Researcher: The target is cell division protein ZapA from Pseudomonadota: MSNTSLGAELQQLSYSLEILIIKEPDIDRKEQLREKLQKVLNIIRELVDANVLAATQEYTKARESVEQVNAKILVAIQDLAKVAETINNVSKALDILEKLLKAAKP

The starting antibody Fv, with heavy (HC) and light (LC) chains each numbered sequentially, is: VH: EVQLVESGGGLVQPGGSLRLSCAASGFTLSSYFIHWVRQAPGKGLEWVASILPLVDSTSYADSVKGRFTISADTSKNTAYLQMNSLRAEDTAVYYCARKALYGLPPGLGSGLDYWGQGTLVTVSS VL: DIQMTQSPSSLSASVGDRVTITCRASQSILDFLAWYQQKPGKAPKLLIYSADRLESGVPSRFSGSRSGTDFTLTISSLQPEDFATYYCQQSYDSKYTFGQGTKVEIK

In silico complex, binder last:
Amino acid sequence: MSNTSLGAELQQLSYSLEILIIKEPDIDRKEQLREKLQKVLNIIRELVDANVLAATQEYTKARESVEQVNAKILVAIQDLAKVAETINNVSKALDILEKLLKAAKP
Amino acid sequence: EVQLVESGGGLVQPGGSLRLSCAASGFTLSSYFIHWVRQAPGKGLEWVASILPLVDSTSYADSVKGRFTISADTSKNTAYLQMNSLRAEDTAVYYCARKALYGLPPGLGSGLDYWGQGTLVTVSS
Amino acid sequence: DIQMTQSPSSLSASVGDRVTITCRASQSILDFLAWYQQKPGKAPKLLIYSADRLESGVPSRFSGSRSGTDFTLTISSLQPEDFATYYCQQSYDSKYTFGQGTKVEIK
Repeated sequence: MSNTSLGAELQQLSYSLEILIIKEPDIDRKEQLREKLQKVLNIIRELVDANVLAATQEYTKARESVEQVNAKILVAIQDLAKVAETINNVSKALDILEKLLKAAKP
Repeated sequence: EVQLVESGGGLVQPGGSLRLSCAASGFTLSSYFIHWVRQAPGKGLEWVASILPLVDSTSYADSVKGRFTISADTSKNTAYLQMNSLRAEDTAVYYCARKALYGLPPGLGSGLDYWGQGTLVTVSS
Repeated sequence: DIQMTQSPSSLSASVGDRVTITCRASQSILDFLAWYQQKPGKAPKLLIYSADRLESGVPSRFSGSRSGTDFTLTISSLQPEDFATYYCQQSYDSKYTFGQGTKVEIK
């Protein structure tokens, strides 16, 4: 298992989402992917502001969730039939990230 | 130092052709969008075309689709805009500009962060 | 295509004034909006990306904000070097579009 940081995983997710948006021909799925990308970018900003601690259970759960999504989105880049499933997986990871942000606020 | 240099502008008759070049230095072109943006004399900015060589993705403004072709030669770190069937309304300064993909170092993505100085294309009889 | 409508088309202001320029998108573009400054005879310069993020090296008197499809560029205290034309630009769609520009003149 990689010991990559949550920040590194989120940067990879942003990159992969943009590639997927470029490749996705369906307008509705493109719009959904853009919404997810915006949320990811906003979460990166909020995590920097919140000074999130890496040693928490919430941090570890979020990092692992994003890591799993990053692996799946690479498959969707090669097989666009997987995009709808990938959007759902990104949404689940975003829910976990929002819980992390709530736990990090004093 | 990131730098973009346009060349190939000039005077051309309507119906003629020109090829513009955008030579990039300080970064590897293949992983960045290159955009062409033009500005007619006394007018605002108009986006023309983009390419992302990494995934062979191109996009064109409706006003130039079918007449202009954007391409890249990654071995020369240079992008090109082939302009055919030129019209008077294509008269403008043509800029090339760079956009990073989101998540690429050093940042989280940005707008058109580096621009060339532009090259003038005049379409006149 | 996504249309970007800027207002005003021009304005005159004094050094030290607070200046506000607005840009309206014809549809939702989320936060995928940038602001550029262009001085006569020069290429545009990126000021703001992602609606409200300040580009490195840009003075803090510049700020951006979003309310729905309305975007605002604010210069909190206008300086003589801020004489320029300002453009908004959406990157939501692969076909980018610019607003028509706002010329800021110093009285």

Modeller: All structures and binding changes here are computed predictions, not measurements.

Researcher: HC Ser57 in CDR-H2 grazes target Ile22, and HC Lys99 in CDR-H3 forms a salt bridge with target Glu18. Do Ser57 to Met and Lys99 to Glu impair binding?

Modeller: Yes, predicted binding is severely impaired, with no reliable pose. Glu99 probably repels Glu18, though Met57 may contribute.

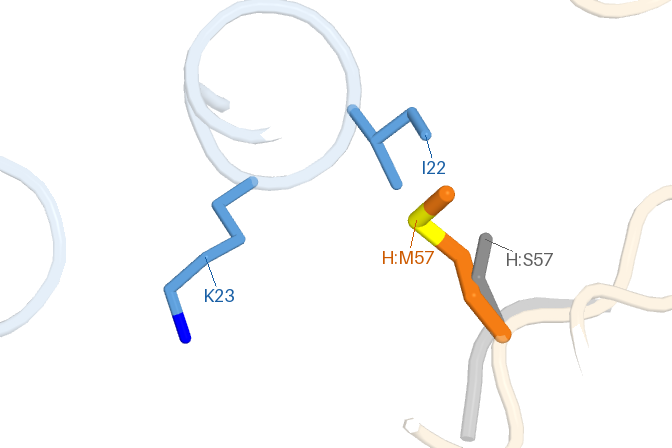
HC Ser57 to Met on the parent pose near target Ile22 and Lys23, with the old side chain gray, the new orange and the target blue. Only one of the repeated predictions is pictured each time, with dashes for its possible hydrogen bonds; only those that persist from model to model count as bonds in the text.

Researcher: In CDR-L1, LC Asp31 makes a backbone hydrogen bond to target Gln38 and LC Phe32 rests against target Leu37. LC Asp93 in CDR-L3 brushes target Arg34. Would Asp31 to Asn, Phe32 to Tyr and Asp93 to Gly outcompete the parent sequence?

Modeller: No, the variant would plausibly lose badly, and its placement is uncertain. A hydroxyl may not suit the nonpolar Leu37 contact, but two negative charges also disappear.

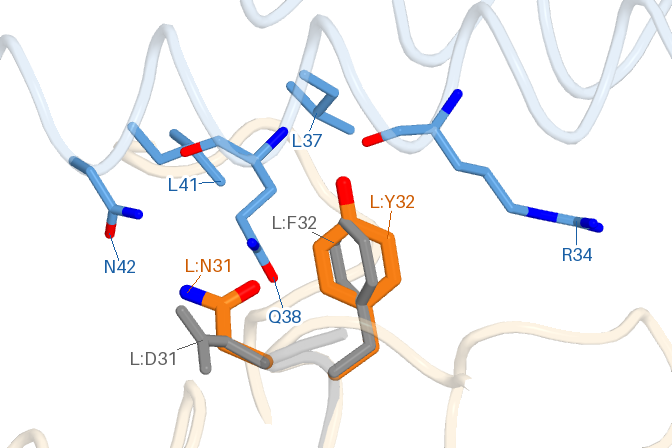
LC Asp31 to Asn and Phe32 to Tyr on the parent pose, near target Leu37 and Gln38.

Researcher: HC Gly103 in CDR-H3 skims target Gln11 and Ser14. LC Tyr92 in CDR-L3 lies against target Arg34, with a backbone hydrogen bond. What is the net effect of Gly103 to Gln and Tyr92 to Asp?

Modeller: A large predicted loss, without a dependable pose. Aspartate complements arginine's charge but lacks tyrosine's broad surface, and glutamine may crowd the loop.

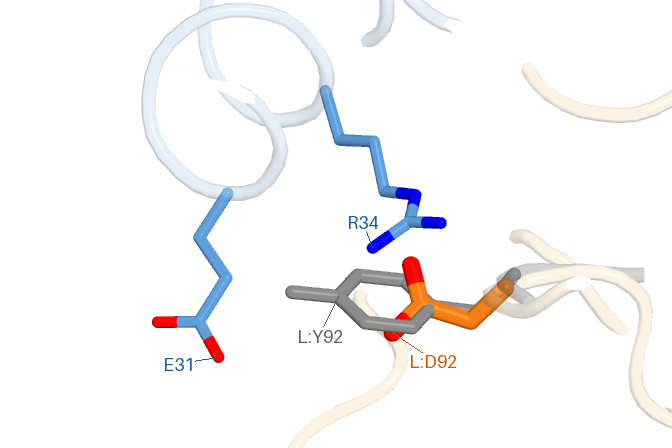
LC Tyr92 to Asp on the parent pose, beside target Glu31 and Arg34.

Researcher: HC Leu108 in CDR-H3 meets target Ile44, and LC Phe32 meets target Leu37. Is the binder improved by Leu108 to Ala and Phe32 to His?

Modeller: It appears not; modelled binding worsens sharply and no convincing pose emerges. A shorter side chain and a more polar ring probably weaken two hydrophobic contacts.

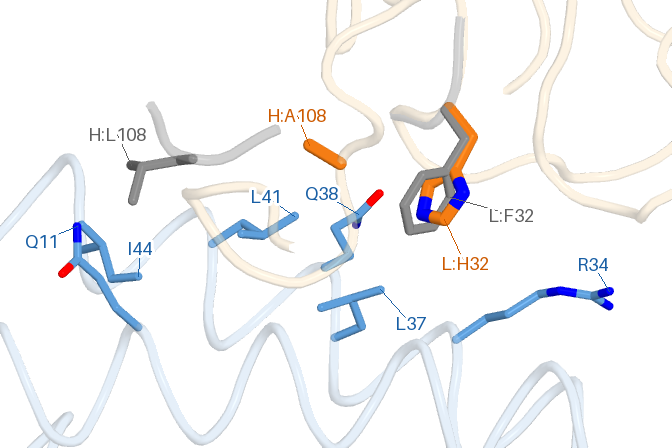
HC Leu108 to Ala and LC Phe32 to His on the parent pose, near target Leu37 and Ile44.

Researcher: HC Ser57 only grazes target Ile22, and LC Ser50 in CDR-L2 has no lasting contact. Imagine Ser57 to Tyr with Ser50 to Trp. How would affinity compare?

Modeller: Predicted affinity is higher, so this becomes the parent sequence. Tyr57 packs against Ile22, Trp50 covers target Gln38 and Leu41, and LC Asp31 gains another hydrogen bond to Gln38. Either ring could help by burying more surface.

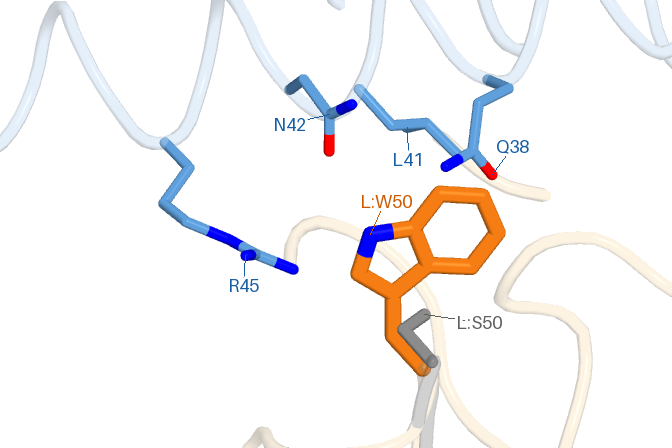
LC Ser50 to Trp, with target Gln38, Leu41, Asn42 and Arg45.

Researcher: HC Phe33 in CDR-H1 contacts target Glu18 and Ile22, while HC Leu52 in CDR-H2 brushes target Ile19 and Ile22. Phe33 to Pro and Leu52 to Met: good idea or bad?

Modeller: Bad; predicted binding drops steeply. The pose shifts, both new residues meet target Tyr15, and HC Leu101 leaves its patch. Losing the ring may remove an anchor.

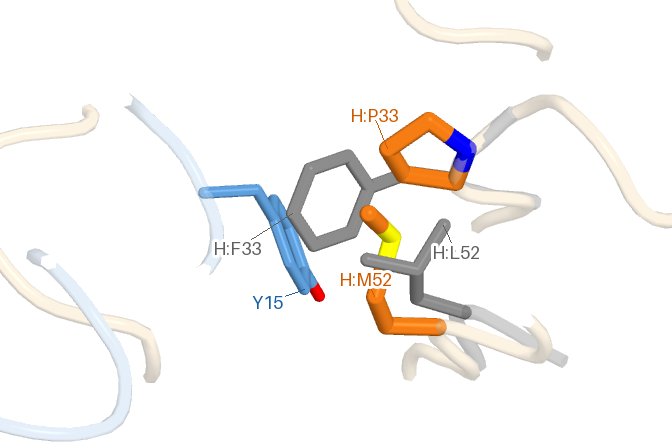
HC Phe33 to Pro and Leu52 to Met near target Tyr15, with the parent overlaid on the variant's pose.

Researcher: In CDR-H3, HC Leu101 touches target Tyr15, Glu18 and Ile19, while HC Gly109 has no stable contact. Do Leu101 to Pro and Gly109 to Ser impair binding?

Modeller: No; predicted binding is left intact, and the parent sequence stays. Pro101 keeps only Tyr15, and Ser109 adds no contact. Proline's rigidity might offset the lost packing.

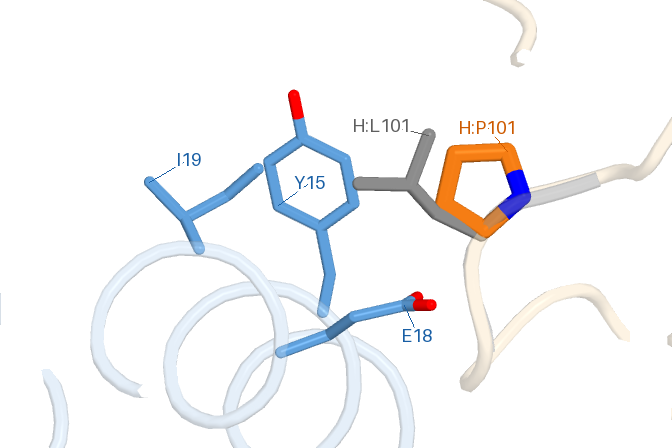
HC Leu101 to Pro, with target Tyr15, Glu18 and Ile19.

Researcher: HC Leu52 brushes target Ile19 and Ile22, LC Asp31 hydrogen-bonds to target Gln38, and LC Arg53 in CDR-L2 leans on the like-charged target Arg45. Would Leu52 to Pro, Asp31 to Tyr and Arg53 to Pro outcompete the parent sequence?

Modeller: No, it is expected to lose heavily, with no trustworthy pose. Any relief from repulsion may be outweighed by prolines distorting two loops, or by tyrosine crowding Gln38.

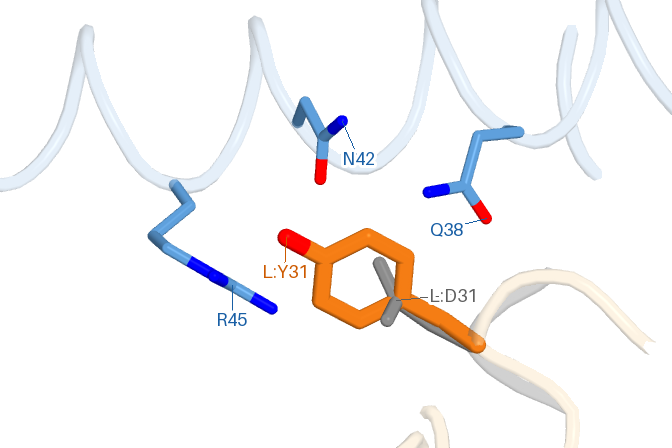
LC Asp31 to Tyr on the parent pose, near target Gln38, Asn42 and Arg45.

Researcher: LC Asp31 bonds to target Gln38, LC Asp52 in CDR-L2 salt-bridges target Arg45, and LC Tyr92 lies against target Arg34. What is the net effect of Asp31 to Asn, Asp52 to Glu and Tyr92 to Asn?

Modeller: A large computed loss, leaving the pose unresolved. Even conservative replacements can upset polar contacts by changing charge or reach, though the missing ring could equally be responsible.

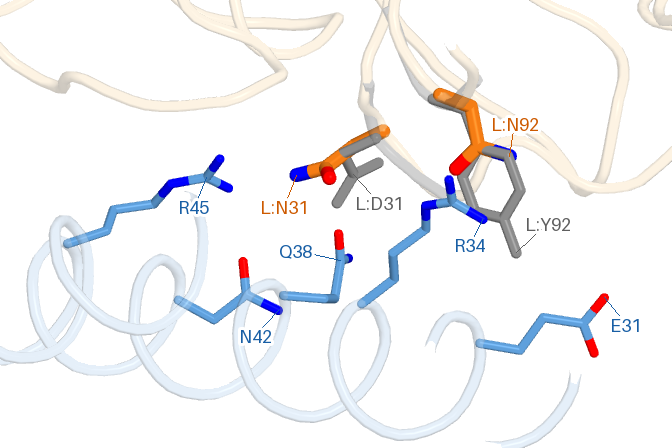
LC Asp31 to Asn and Tyr92 to Asn on the parent pose, near target Arg34 and Gln38.

Researcher: HC Leu54 in CDR-H2 now skims target Tyr15 and Ile19, HC Lys99 pairs with target Glu18, and HC Pro105 in CDR-H3 makes no steady contact. Is the binder improved by Leu54 to Ile, Lys99 to Arg and Pro105 to Glu?

Modeller: It appears so in the predictions, and all three enter the parent sequence. Arg99 keeps the salt bridge, Ile54 grazes Tyr15, and Glu105 grazes target Gln11. Arginine's broad charged group may engage Glu18 better, but its contribution isn't isolated.

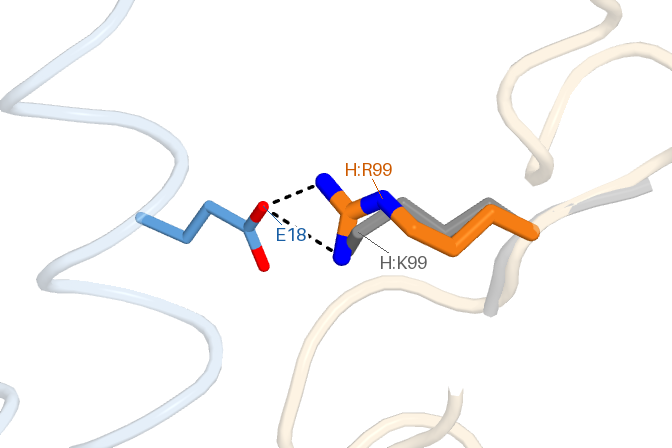
HC Lys99 to Arg, with target Glu18.

Researcher: LC Trp50 covers target Gln38 and Leu41 and hydrogen-bonds to target Asn42. HC Ser110 in CDR-H3 has no regular contact. With Trp50 to Ser and Ser110 to Pro, how would affinity compare?

Modeller: Predicted affinity is comparable, so neither is kept. Neither new residue holds the target; HC Leu108 loses target Ile44, while LC Phe32 gains target Arg34. The tryptophan seems dispensable despite its contacts.

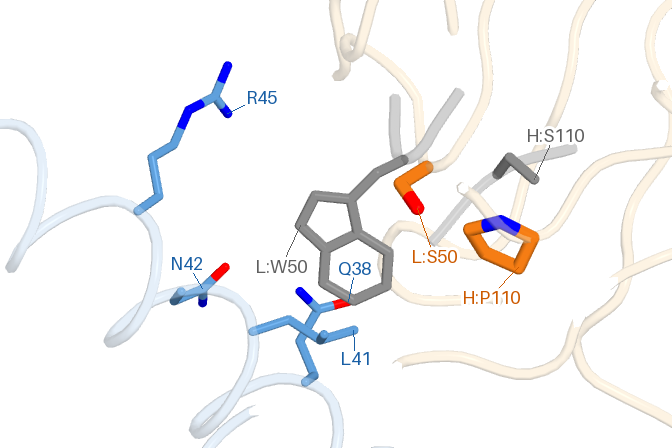
LC Trp50 to Ser and HC Ser110 to Pro, with target Gln38, Leu41, Asn42 and Arg45.

Researcher: HC Leu52 lightly touches target Ile19 and Ile22, and LC Tyr92 rests on target Arg34. Leu52 to Trp and Tyr92 to Glu: good idea or bad?

Modeller: Bad; modelled binding falls a long way. Glu92 salt-bridges Arg34 and Trp52 reaches target Gln12, Tyr15 and Ile19, but the pose moves, and HC Val55 and Leu101 lose Ile19. Tryptophan's bulk may displace the antibody.

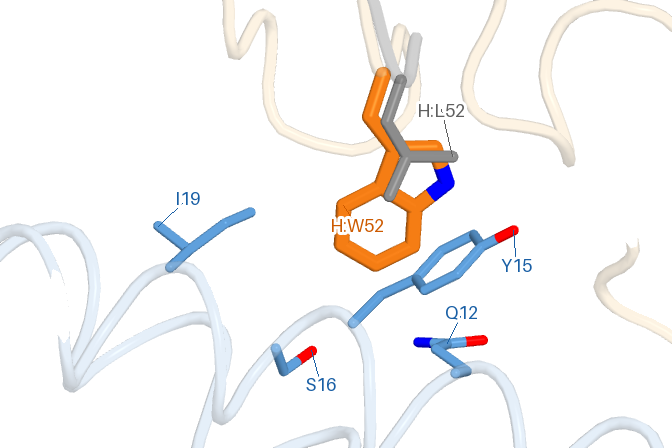
HC Leu52 to Trp near target Gln12, Tyr15 and Ile19, with the parent overlaid on the variant's pose.

Researcher: HC Leu101 contacts target Tyr15, Glu18 and Ile19. LC Leu30 in CDR-L1 spans target Arg34, Glu35 and Gln38, and LC Tyr92 also meets Arg34. Do Leu101 to Gly, Leu30 to Pro and Tyr92 to Lys impair binding?

Modeller: Yes, predicted binding suffers greatly, and no credible pose remains. Three packing surfaces change together, and glycine may loosen CDR-H3.

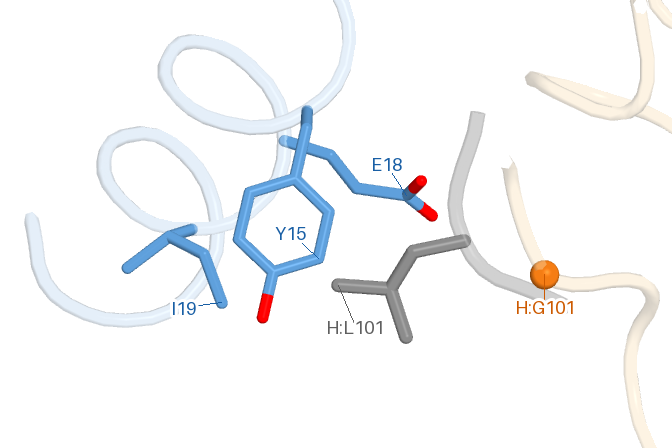
HC Leu101 to Gly on the parent pose, near target Tyr15, Glu18 and Ile19.

Researcher: Starting from HC Leu52 brushing target Ile19 and Ile22, and LC Tyr92 against target Arg34, would Leu52 to Val and Tyr92 to Arg outcompete the parent sequence?

Modeller: No, it would plausibly lose. Val52 grazes only Ile22, and HC Leu101 loses Ile19. Arg92 keeps the packing and backbone bond and salt-bridges target Glu31, but puts positive charge beside Arg34. Repulsion or thinner packing could explain the loss.

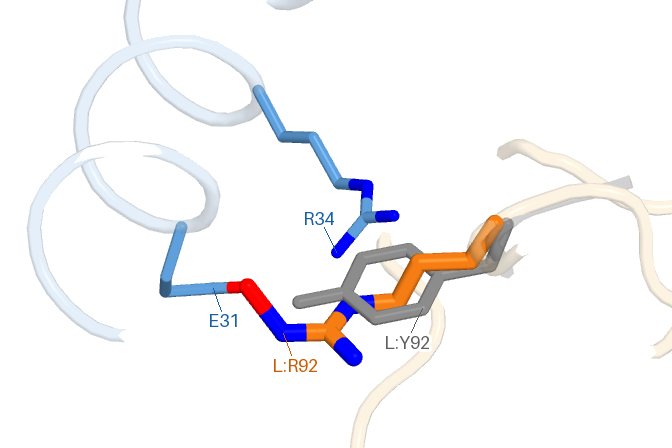
LC Tyr92 to Arg, with target Glu31 and Arg34.

Researcher: HC Leu101 touches target Tyr15, Glu18 and Ile19, and LC Trp50 touches target Gln38, Leu41 and Asn42. What is the net effect of Leu101 to Pro and Trp50 to Ser?

Modeller: A predicted net gain, and both are kept. Pro101 retains only Tyr15, Ser50 makes no lasting contact, and HC Phe33 picks up Glu18. Each replacement appeared in an earlier, neutral trial with a different partner, and the contacts don't readily explain this gain.

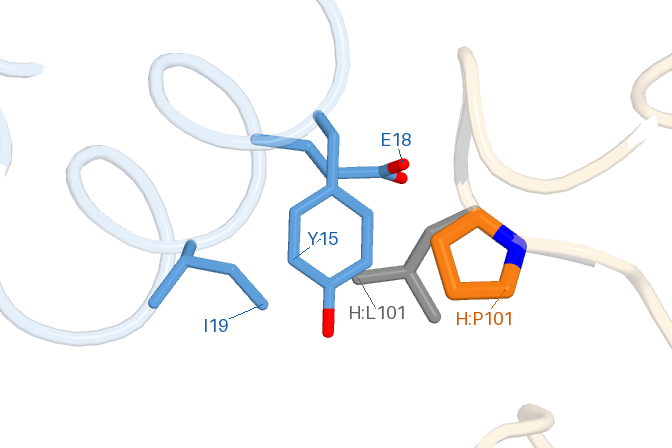
HC Leu101 to Pro, shown with target Tyr15, Glu18 and Ile19.

Researcher: Which design is best overall?

Modeller: That one, predicted to bind far better than the start, with a confident interface. It carries HC Ile54, Tyr57, Arg99, Pro101 and Glu105, with the original LC: VH: EVQLVESGGGLVQPGGSLRLSCAASGFTLSSYFIHWVRQAPGKGLEWVASILPIVDYTSYADSVKGRFTISADTSKNTAYLQMNSLRAEDTAVYYCARRAPYGLEPGLGSGLDYWGQGTLVTVSS VL: DIQMTQSPSSLSASVGDRVTITCRASQSILDFLAWYQQKPGKAPKLLIYSADRLESGVPSRFSGSRSGTDFTLTISSLQPEDFATYYCQQSYDSKYTFGQGTKVEIK

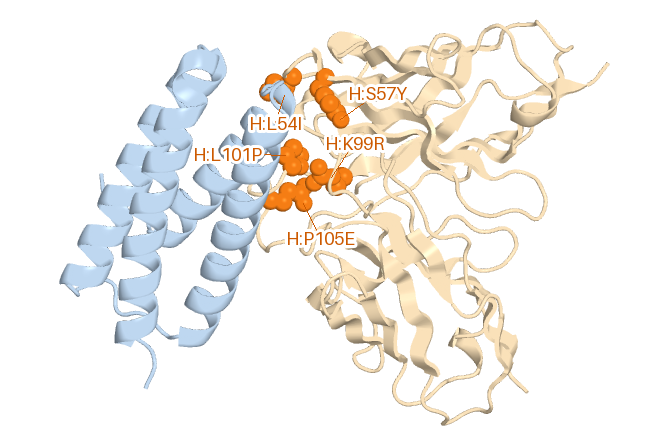
The final complex, with the target pale blue, the binder pale orange and changed side chains as orange spheres.

Researcher: What does this target want from a binder?

Modeller: The predictions favor nonpolar and aromatic packing against its helices. HC Phe33, Val55 and Tyr57 gather around target Ile22, HC Pro101 meets target Tyr15, and HC Leu108 meets target Ile44. HC Tyr102, never replaced, spans target Ser14, Glu18, Leu37 and Leu41. LC Leu30 and Tyr92 cover target Arg34, and LC Phe32 covers Leu37.

They also favor positive charge at HC 99 for target Glu18, and aspartates at LC 31 and 52 for target Gln38 and Arg45. They discourage reversing the charge at HC 99, shrinking the HC Phe33 and Leu108 contacts, or replacing HC Leu52 or LC Tyr92, although these replacements always came with others. Extra bulk at LC 50 looks unnecessary.